A minibinder and its mutants against MORN repeat-containing protein 3

We start with an 89-residue minibinder that lays three strands and a loop across the strands of its target, MORN repeat-containing protein 3 from Diabrotica. Every structure and outcome here is a computed prediction, with no measured affinity behind it.

The target sequence, possibly a single domain: MPFFNRFDKTKISRTKQMEERTLKDGLRHTVFNTAKDKYVGDWKRNQKTGKGVLLTGDKDLYEGDFVDNYRHGFGVSAYYLPKHNVFALKYRGDWKNGKKEGRGLRVYPEVGFYIGHFKNGKRYGYGQMWYICGSFYDGDWVKDQREGLGLLVREDGNRYEGSW

The starting binder: SLKEVAKKAAKKALKELGLKVKEEELIKFFSSKAFPARLAIKIKAGDKELDVYSLILKKGDEAKLVVYIEVGGRTYVFIFKVEDLEKEN

The predicted pose of the binder on its target:
């Protein structure tokens, strides 16, 4: 089946990964390569579908579900760190029509990370945010803003619980 | 290296959860070519299967490593100062 599942199958033994197997095995996948983009995954009617890995020319890496060329369903995205020559987590969770949606984890590299709900690519509904300074917010969000009921715990332990 | 720092962090996080993980499973986690980008590695602790992730937060000279573990539908988050992990033997 799709060679691409080996990235999803890091949840399975890496020794069974198809990394050492070539795309020449005639598996159900096509490498689509624009001038800068590389895609390895399922296709339907010349559109990305099912499971896939997309590496864009600007070094954005996505592994997950696609529907009609859009990131859709569950997926993980990462960005390239040139200093360490590795990719770092950017988002892990649900997607809808190319936008973060549903539940997920998103990294804000110089700010912190969020675990909670998203809508149209923005934090929305219930979510938790750990700030790099040591503060922690647990509460409601509307369009990337803390709003409604929530608890903020500062790095020194001081707490504010109330409306935002 | 980031792999060594993440190994120390994962060990500390697993210890805090009382989960015993065989060295072979830890080697599998840290030997992944996708680390840290491949972020969700299933490892075994007894009869439990864990999803273990790590991520880096960095602002100026301040760097923190986050270990995020999913087990049995529950999520556990551990945050470490990279500097503290680098000092350990």
């Amino acid at each position: 089946m799709p060679f691409f599942n080996r990235f999803d199958k890091t949840k399975i033994s890496r020794t069974k990964q198809m990394e050492e197997r070539t795309l020449k095995d005639g598996l159900r996948h096509t490498v689509f390569n624009t001038a800068k983009d590389k895609y390895v995954g399922d296709w339907k009617r010349n559109q990305k579908t099912g499971k896939g890995v997309l590496l864009t020319g600007d070094k954005d890496l996505y592994e997950g579900d696609f529907v009609d060329n859009y990131r859709h369903g569950f997926g993980v995205s990462a960005y390239y760190l040139p200093k360490h020559n590795v990719f770092a987590l950017k988002y892990r969770g649900d997607w809808k029509n190319g936008k973060k949606e549903g539940r997920g984890l998103r990294v804000y590299p110089e700010v912190g990370f969020y675990i909670g709900h998203f809508k149209n690519g923005k934090r929305y509904g219930y979510g938790q945010m750990w700030y790099i300074c040591g503060s922690f917010y647990d509460g409601d969000w509307v369009k990337d803003q803390r709003e409604g009921l929530g608890l903020l715990v500062r790095e020194d332990g001081n707490r504010y619980e109330g409306s935002w | 290296s980031l792999k060594e720092v993440a190994k120390k962090a994962a060990k500390k996080a697993l210890k805090e959860l009382g989960l015993k993980v065989k060295e072979e499973e830890l080697i599998k986690f840290f030997s992944s070519k996708a680390f840290p980008a491949r972020l969700a590695i299933k490892i075994k602790a007894g009869d439990k299967e864990l999803d273990v992730y790590s991520l880096i937060l960095k602002k100026g000279d301040e760097a923190k490593l986050v270990v995020y573990i999913e087990v049995g539908g529950r999520t556990y988050v551990f945050i470490f100062k990279v500097e503290d992990l680098e000092k350990e033997n």

The binder's second strand sets Leu55 against target Leu89 and Val107, and Leu57 against target Gly112, Phe113 and Ile132. Binder Ala37 and Lys58 make backbone hydrogen bonds to target Phe87 and Pro109, respectively, while binder Tyr53 and Glu70 meet target Arg92. Each mutant is made from the running best and compared with it, beginning with this design.

E70Q, in the binder's third strand, is predicted to be neutral. Glu70 forms a salt bridge with target Arg92, whereas the uncharged glutamine finds no lasting partner. The bridge apparently contributes little on balance, and we keep the starting design.

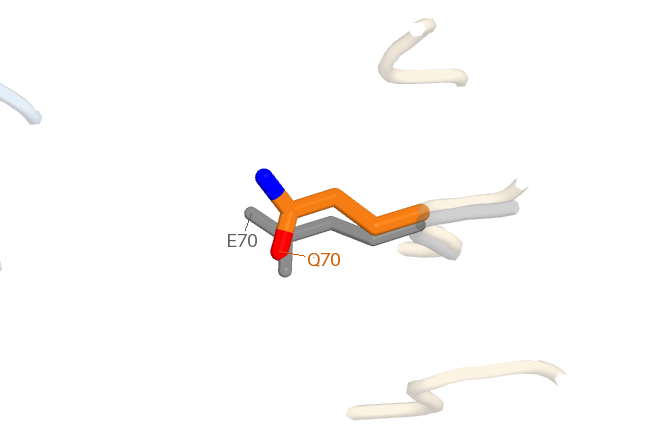
E70Q, with the old binder overlaid on the new pose and no target residue near enough to draw; close-ups show old side chains in gray, new ones in orange and target residues in blue. Throughout, dashed lines are the polar contacts of just the one model drawn; the text counts only contacts that most of the models share.

K28Q, in the second helix, makes no appreciable predicted difference. The binder shifts, but neither lysine nor glutamine keeps in touch with the target, which may be why the charge is dispensable. Lys28 stays.

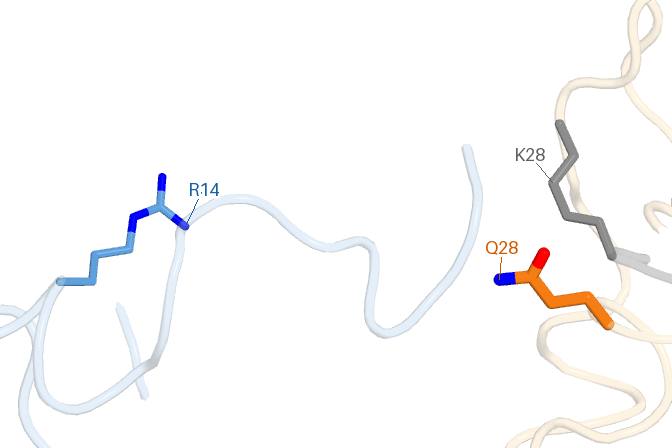
K28Q, shown with target Arg14.

I41N/I56Y changes a loop and the second strand together, and the predicted effect is large and positive. Position 41 has no stable contact before or after. Ile56 only grazes target Val107, while Tyr56 rests against target Leu81. As the binder resettles, its Leu57 gains target Pro109, its Glu70 loses the salt bridge, and its Ile79 leaves target Trp130. A broad ring against a leucine is a plausible source of the gain, though this pair cannot apportion the credit. Both mutations are carried forward.

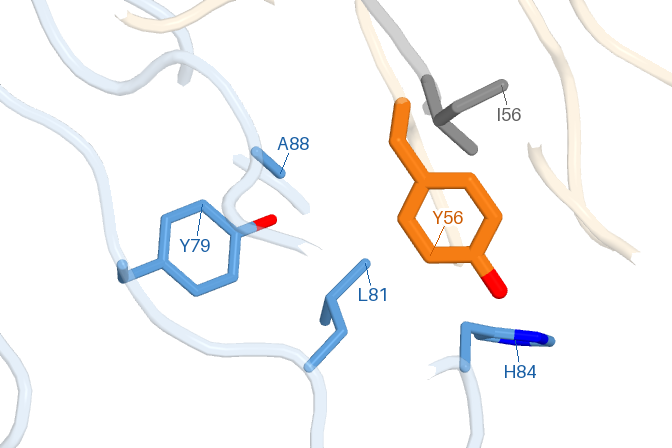
I56Y among target Tyr79, Leu81, His84 and Ala88.

Y56Q is predicted to be strongly deleterious. Glutamine gives up the packing on target Leu81, and the pose moves. Binder Leu2, Lys3 and Leu55 lose target His84, Val86 and Leu105, respectively, although other contacts form, including the old salt bridge. Since Asn41 is still present, we can infer that the tyrosine itself matters, and it stays.

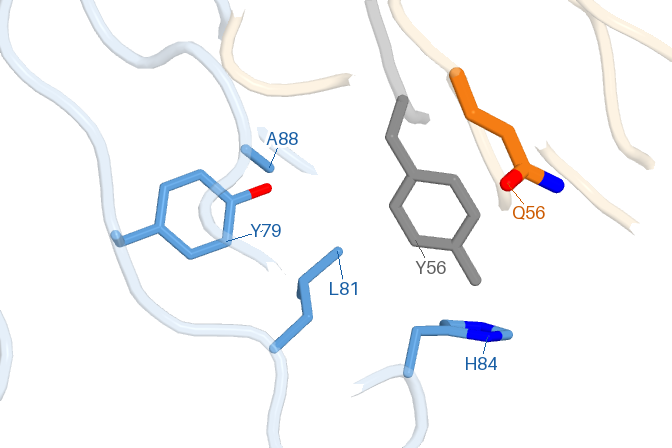
Y56Q with target Tyr79, Leu81, His84 and Ala88.

For L2I/K58L, in the first helix and second strand, the predicted effect is strongly negative. Either residue at position 2 lies against target His84. Leu58, however, lacks the backbone hydrogen bond from Lys58 to target Pro109, and only brushes target Glu110 and Ile132. In the shifted pose, binder Phe35 gains target Leu61 and Ala78, but binder Tyr56 and Leu39 come off target Leu81 and Val76. Leucine has the same backbone groups as lysine, so the lost bond probably reflects a displaced strand. Neither mutation is kept.

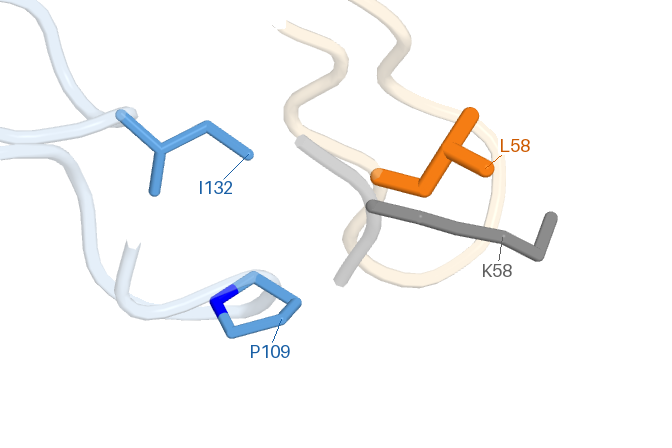
K58L beside target Pro109 and Ile132.

L39D/L57W is predicted to be highly deleterious. In the running best, the loop's Leu39 covers target Phe74 and Val76, and Leu57 fits against target Pro109, Gly112 and Ile132. The mutant cannot be placed reliably, so we have no new contacts to read. A charge on a nonpolar patch could be responsible, as could an oversized ring, and the pair is dropped.

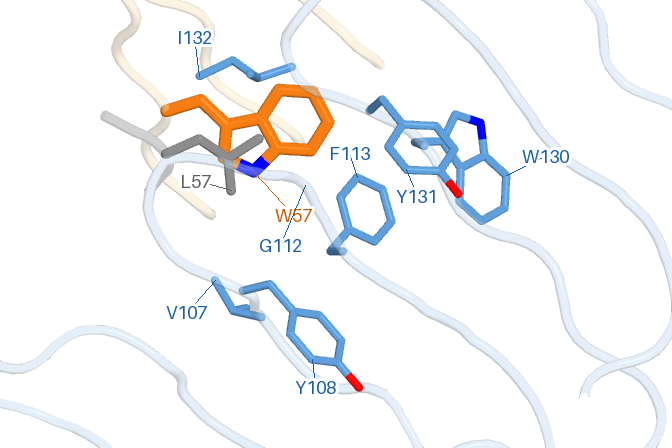
L57W amid target residues including Gly112, Phe113, Trp130 and Ile132.

L57R alone has a large negative predicted effect. Leucine's contacts with target Pro109, Gly112 and Ile132 give way to an uncertain pose. A long, charged side chain presumably suits this nonpolar site poorly, and Leu57 remains.

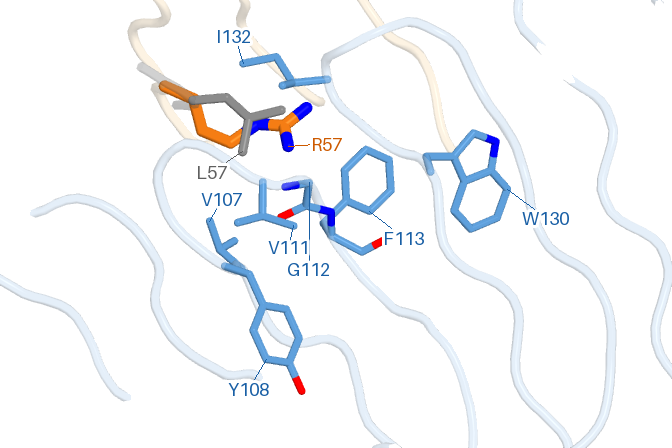
L57R with nearby target residues, including Val107, Gly112, Phe113 and Ile132.

With K64P, in the third strand, the prediction is severely deleterious. Lys64 lies along target Ile132 and hydrogen-bonds to its backbone, while the mutant yields no trustworthy arrangement. Proline cannot donate that bond and may also distort the strand, so the damage could be to the interface or the fold. We retain lysine.

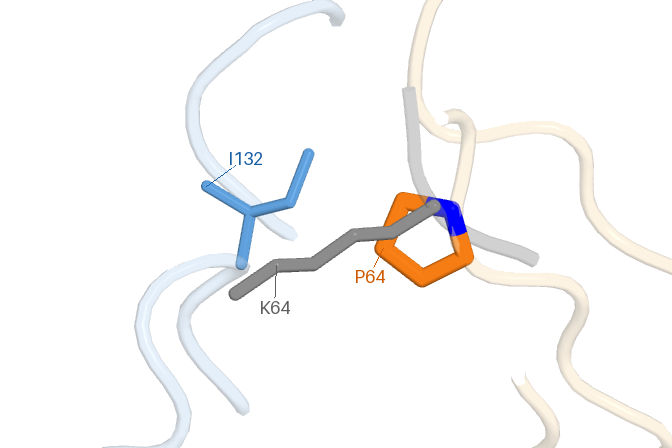
K64P next to target Ile132.

F35I/Y56Q pairs a loop mutation with the glutamine seen earlier, and its predicted effect is strongly negative. Both residues at 35 merely skim target Val86 and Phe87. Gln56 again loses target Leu81, and the binder shifts, taking its Leu39 off target Val76 and its Leu55 off target Leu105 and Phe113. Y56Q is damaging enough alone to account for this, so we learn little about F35I. The running best stands.

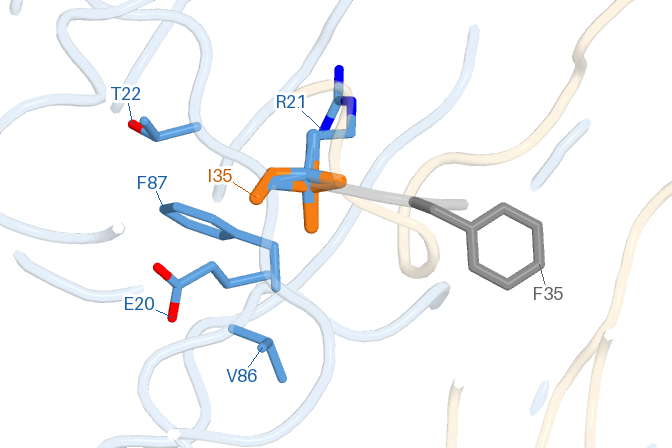
F35I, with the old binder overlaid on the new pose, near target Glu20, Arg21, Thr22, Val86 and Phe87.

Y56L is predicted to be deleterious, though less so than glutamine. Leucine loses target Leu81 and makes only glancing contact with target Val107 and Pro109. Being hydrophobic seems insufficient here, and tyrosine's reach, flat ring or hydroxyl probably counts. Tyr56 is retained.

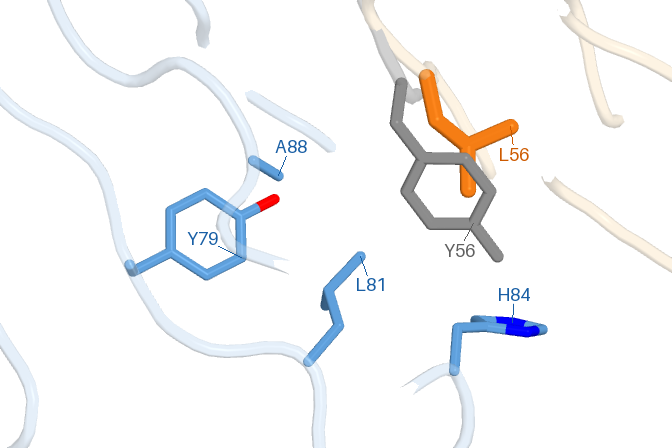
Y56L near target Tyr79, Leu81, His84 and Ala88.

P36M, in the binder's interface loop, is predicted to be beneficial. Proline and methionine both sit against target Ala88, so the contacts do not explain the gain. Methionine may fit the surface more closely or free the loop's backbone. This mutant becomes the running best.

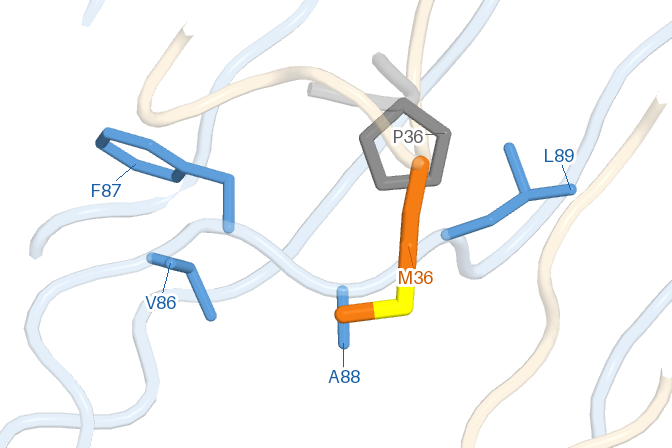
P36M alongside target Val86, Phe87, Ala88 and Leu89.

Further along that loop, A40D has a positive predicted effect. Neither alanine nor aspartate holds a contact with the target, but binder Arg38 gains a backbone hydrogen bond to target Arg92. The aspartate may act indirectly by favoring a loop shape that allows this bond. We carry it forward.

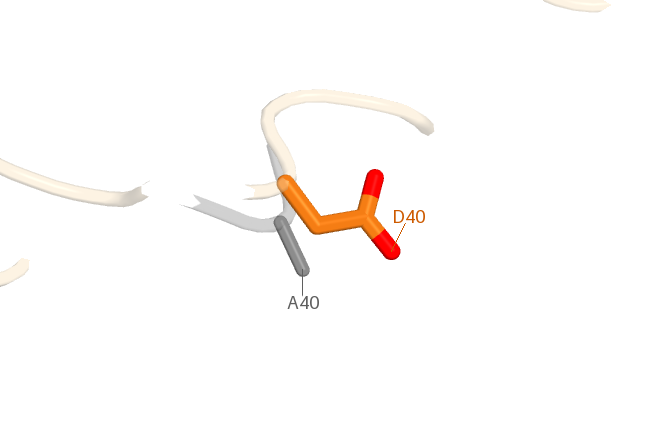
A40D, with no target residue close enough to be shown.

A10L/S54I/Y68I alters the first helix and the second and third strands, and is predicted to be beneficial. Position 10 stays clear of the target, while Ile54 lightly touches target Leu89 where serine had no stable partner. Position 68 trades target Ile115 for Phe113. Elsewhere, binder Asn41 now packs against and hydrogen-bonds to target Arg92, and binder Lys3 loses target Val86. Isoleucine favors strands and might steady the sheet, but no single mutation can claim the gain. All three join the running best.

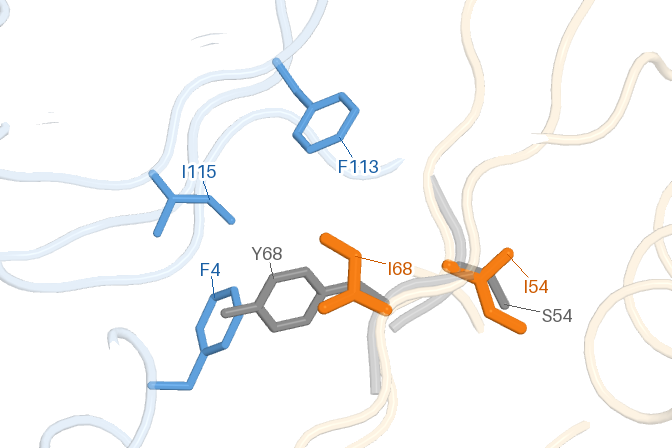
Y68I and S54I, with the old binder overlaid on the new pose, and target Phe4, Phe113 and Ile115.

K28E/A34F/Y53N comes out neutral in the prediction. Glu28 forms a salt bridge with target Lys16, where lysine had no partner. In the loop, Phe34 keeps alanine's contact with target Phe87 and adds target Thr15, Glu19 and Leu61. Asn53 holds target Leu105 but loses the tyrosine's packing on target Arg92. Gains and losses may cancel, or the added contacts may be worth little. None of the three is adopted.

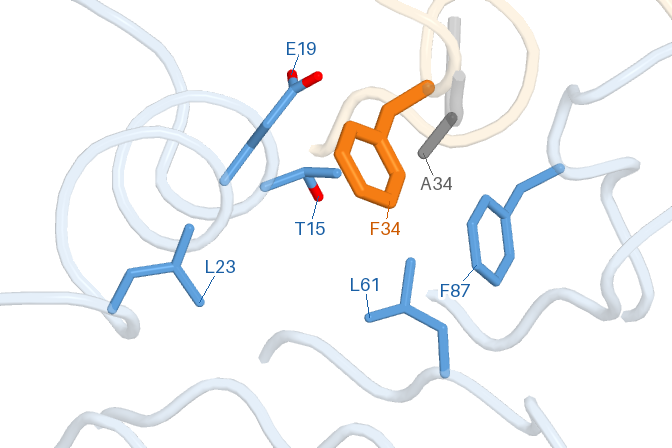
A34F among target Thr15, Glu19, Leu23, Leu61 and Phe87.

L39P is predicted to be neutral. Proline loses leucine's contact with target Phe74, yet preserves the packing on target Glu63 and Val76 and the backbone hydrogen bond to target Arg92. A compact nonpolar ring seems adequate in this loop, but with no clear gain, Leu39 stays.

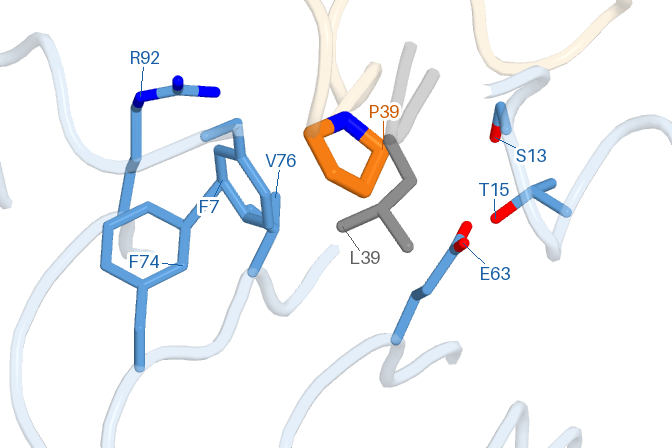
L39P with surrounding target residues, including Glu63, Phe74, Val76 and Arg92.

The best design overall therefore carries A10L/P36M/A40D/I41N/S54I/I56Y/Y68I, and its predicted advantage over the start is large.

Its sequence: SLKEVAKKALKKALKELGLKVKEEELIKFFSSKAFMARLDNKIKAGDKELDVYILYLKKGDEAKLVVIIEVGGRTYVFIFKVEDLEKEN

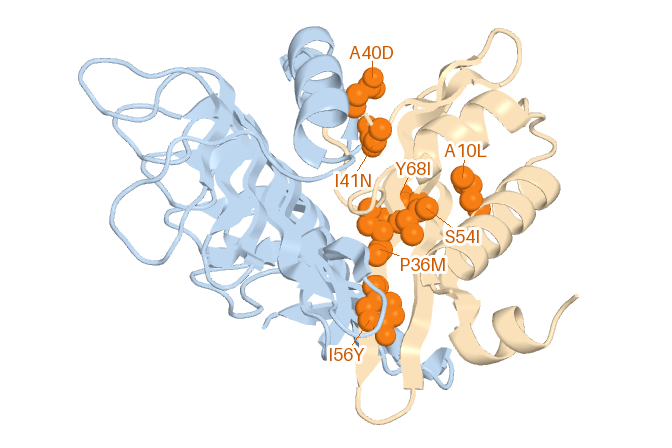
The whole final complex, with the target in pale blue, the binder in pale orange and side chains that differ from the start as orange spheres.

So what does this target want? The predictions favor a second strand that presents nonpolar side chains to the target's sheet. That means Leu55 against target Leu105, Val107 and Phe113, and Leu57 against target Pro109, Gly112 and Ile132. Between them they favor Tyr56, which in the final model both covers target Leu81 and hydrogen-bonds to target His84. Binder Lys58 and Lys64 border this patch with hydrogen bonds to the backbone of target Pro109 and Ile132, and binder Val66 and Ile68 meet target Phe113.

In the binder's loop, the predictions favor methionine at 36, leucine or proline at 39, and aspartate at 40, with the nearby backbone and Asn41 bonding to target Arg92. Leu10, Asn41, Ile54 and Ile68 are supported only as parts of combinations. The predictions argue against glutamine or leucine at 56, arginine at 57 and proline at 64, and against the pairs L2I/K58L and L39D/L57W. They show little reward for salt bridges from positions 28 or 70, and favor preserving the close packing and backbone hydrogen bonds around the second strand.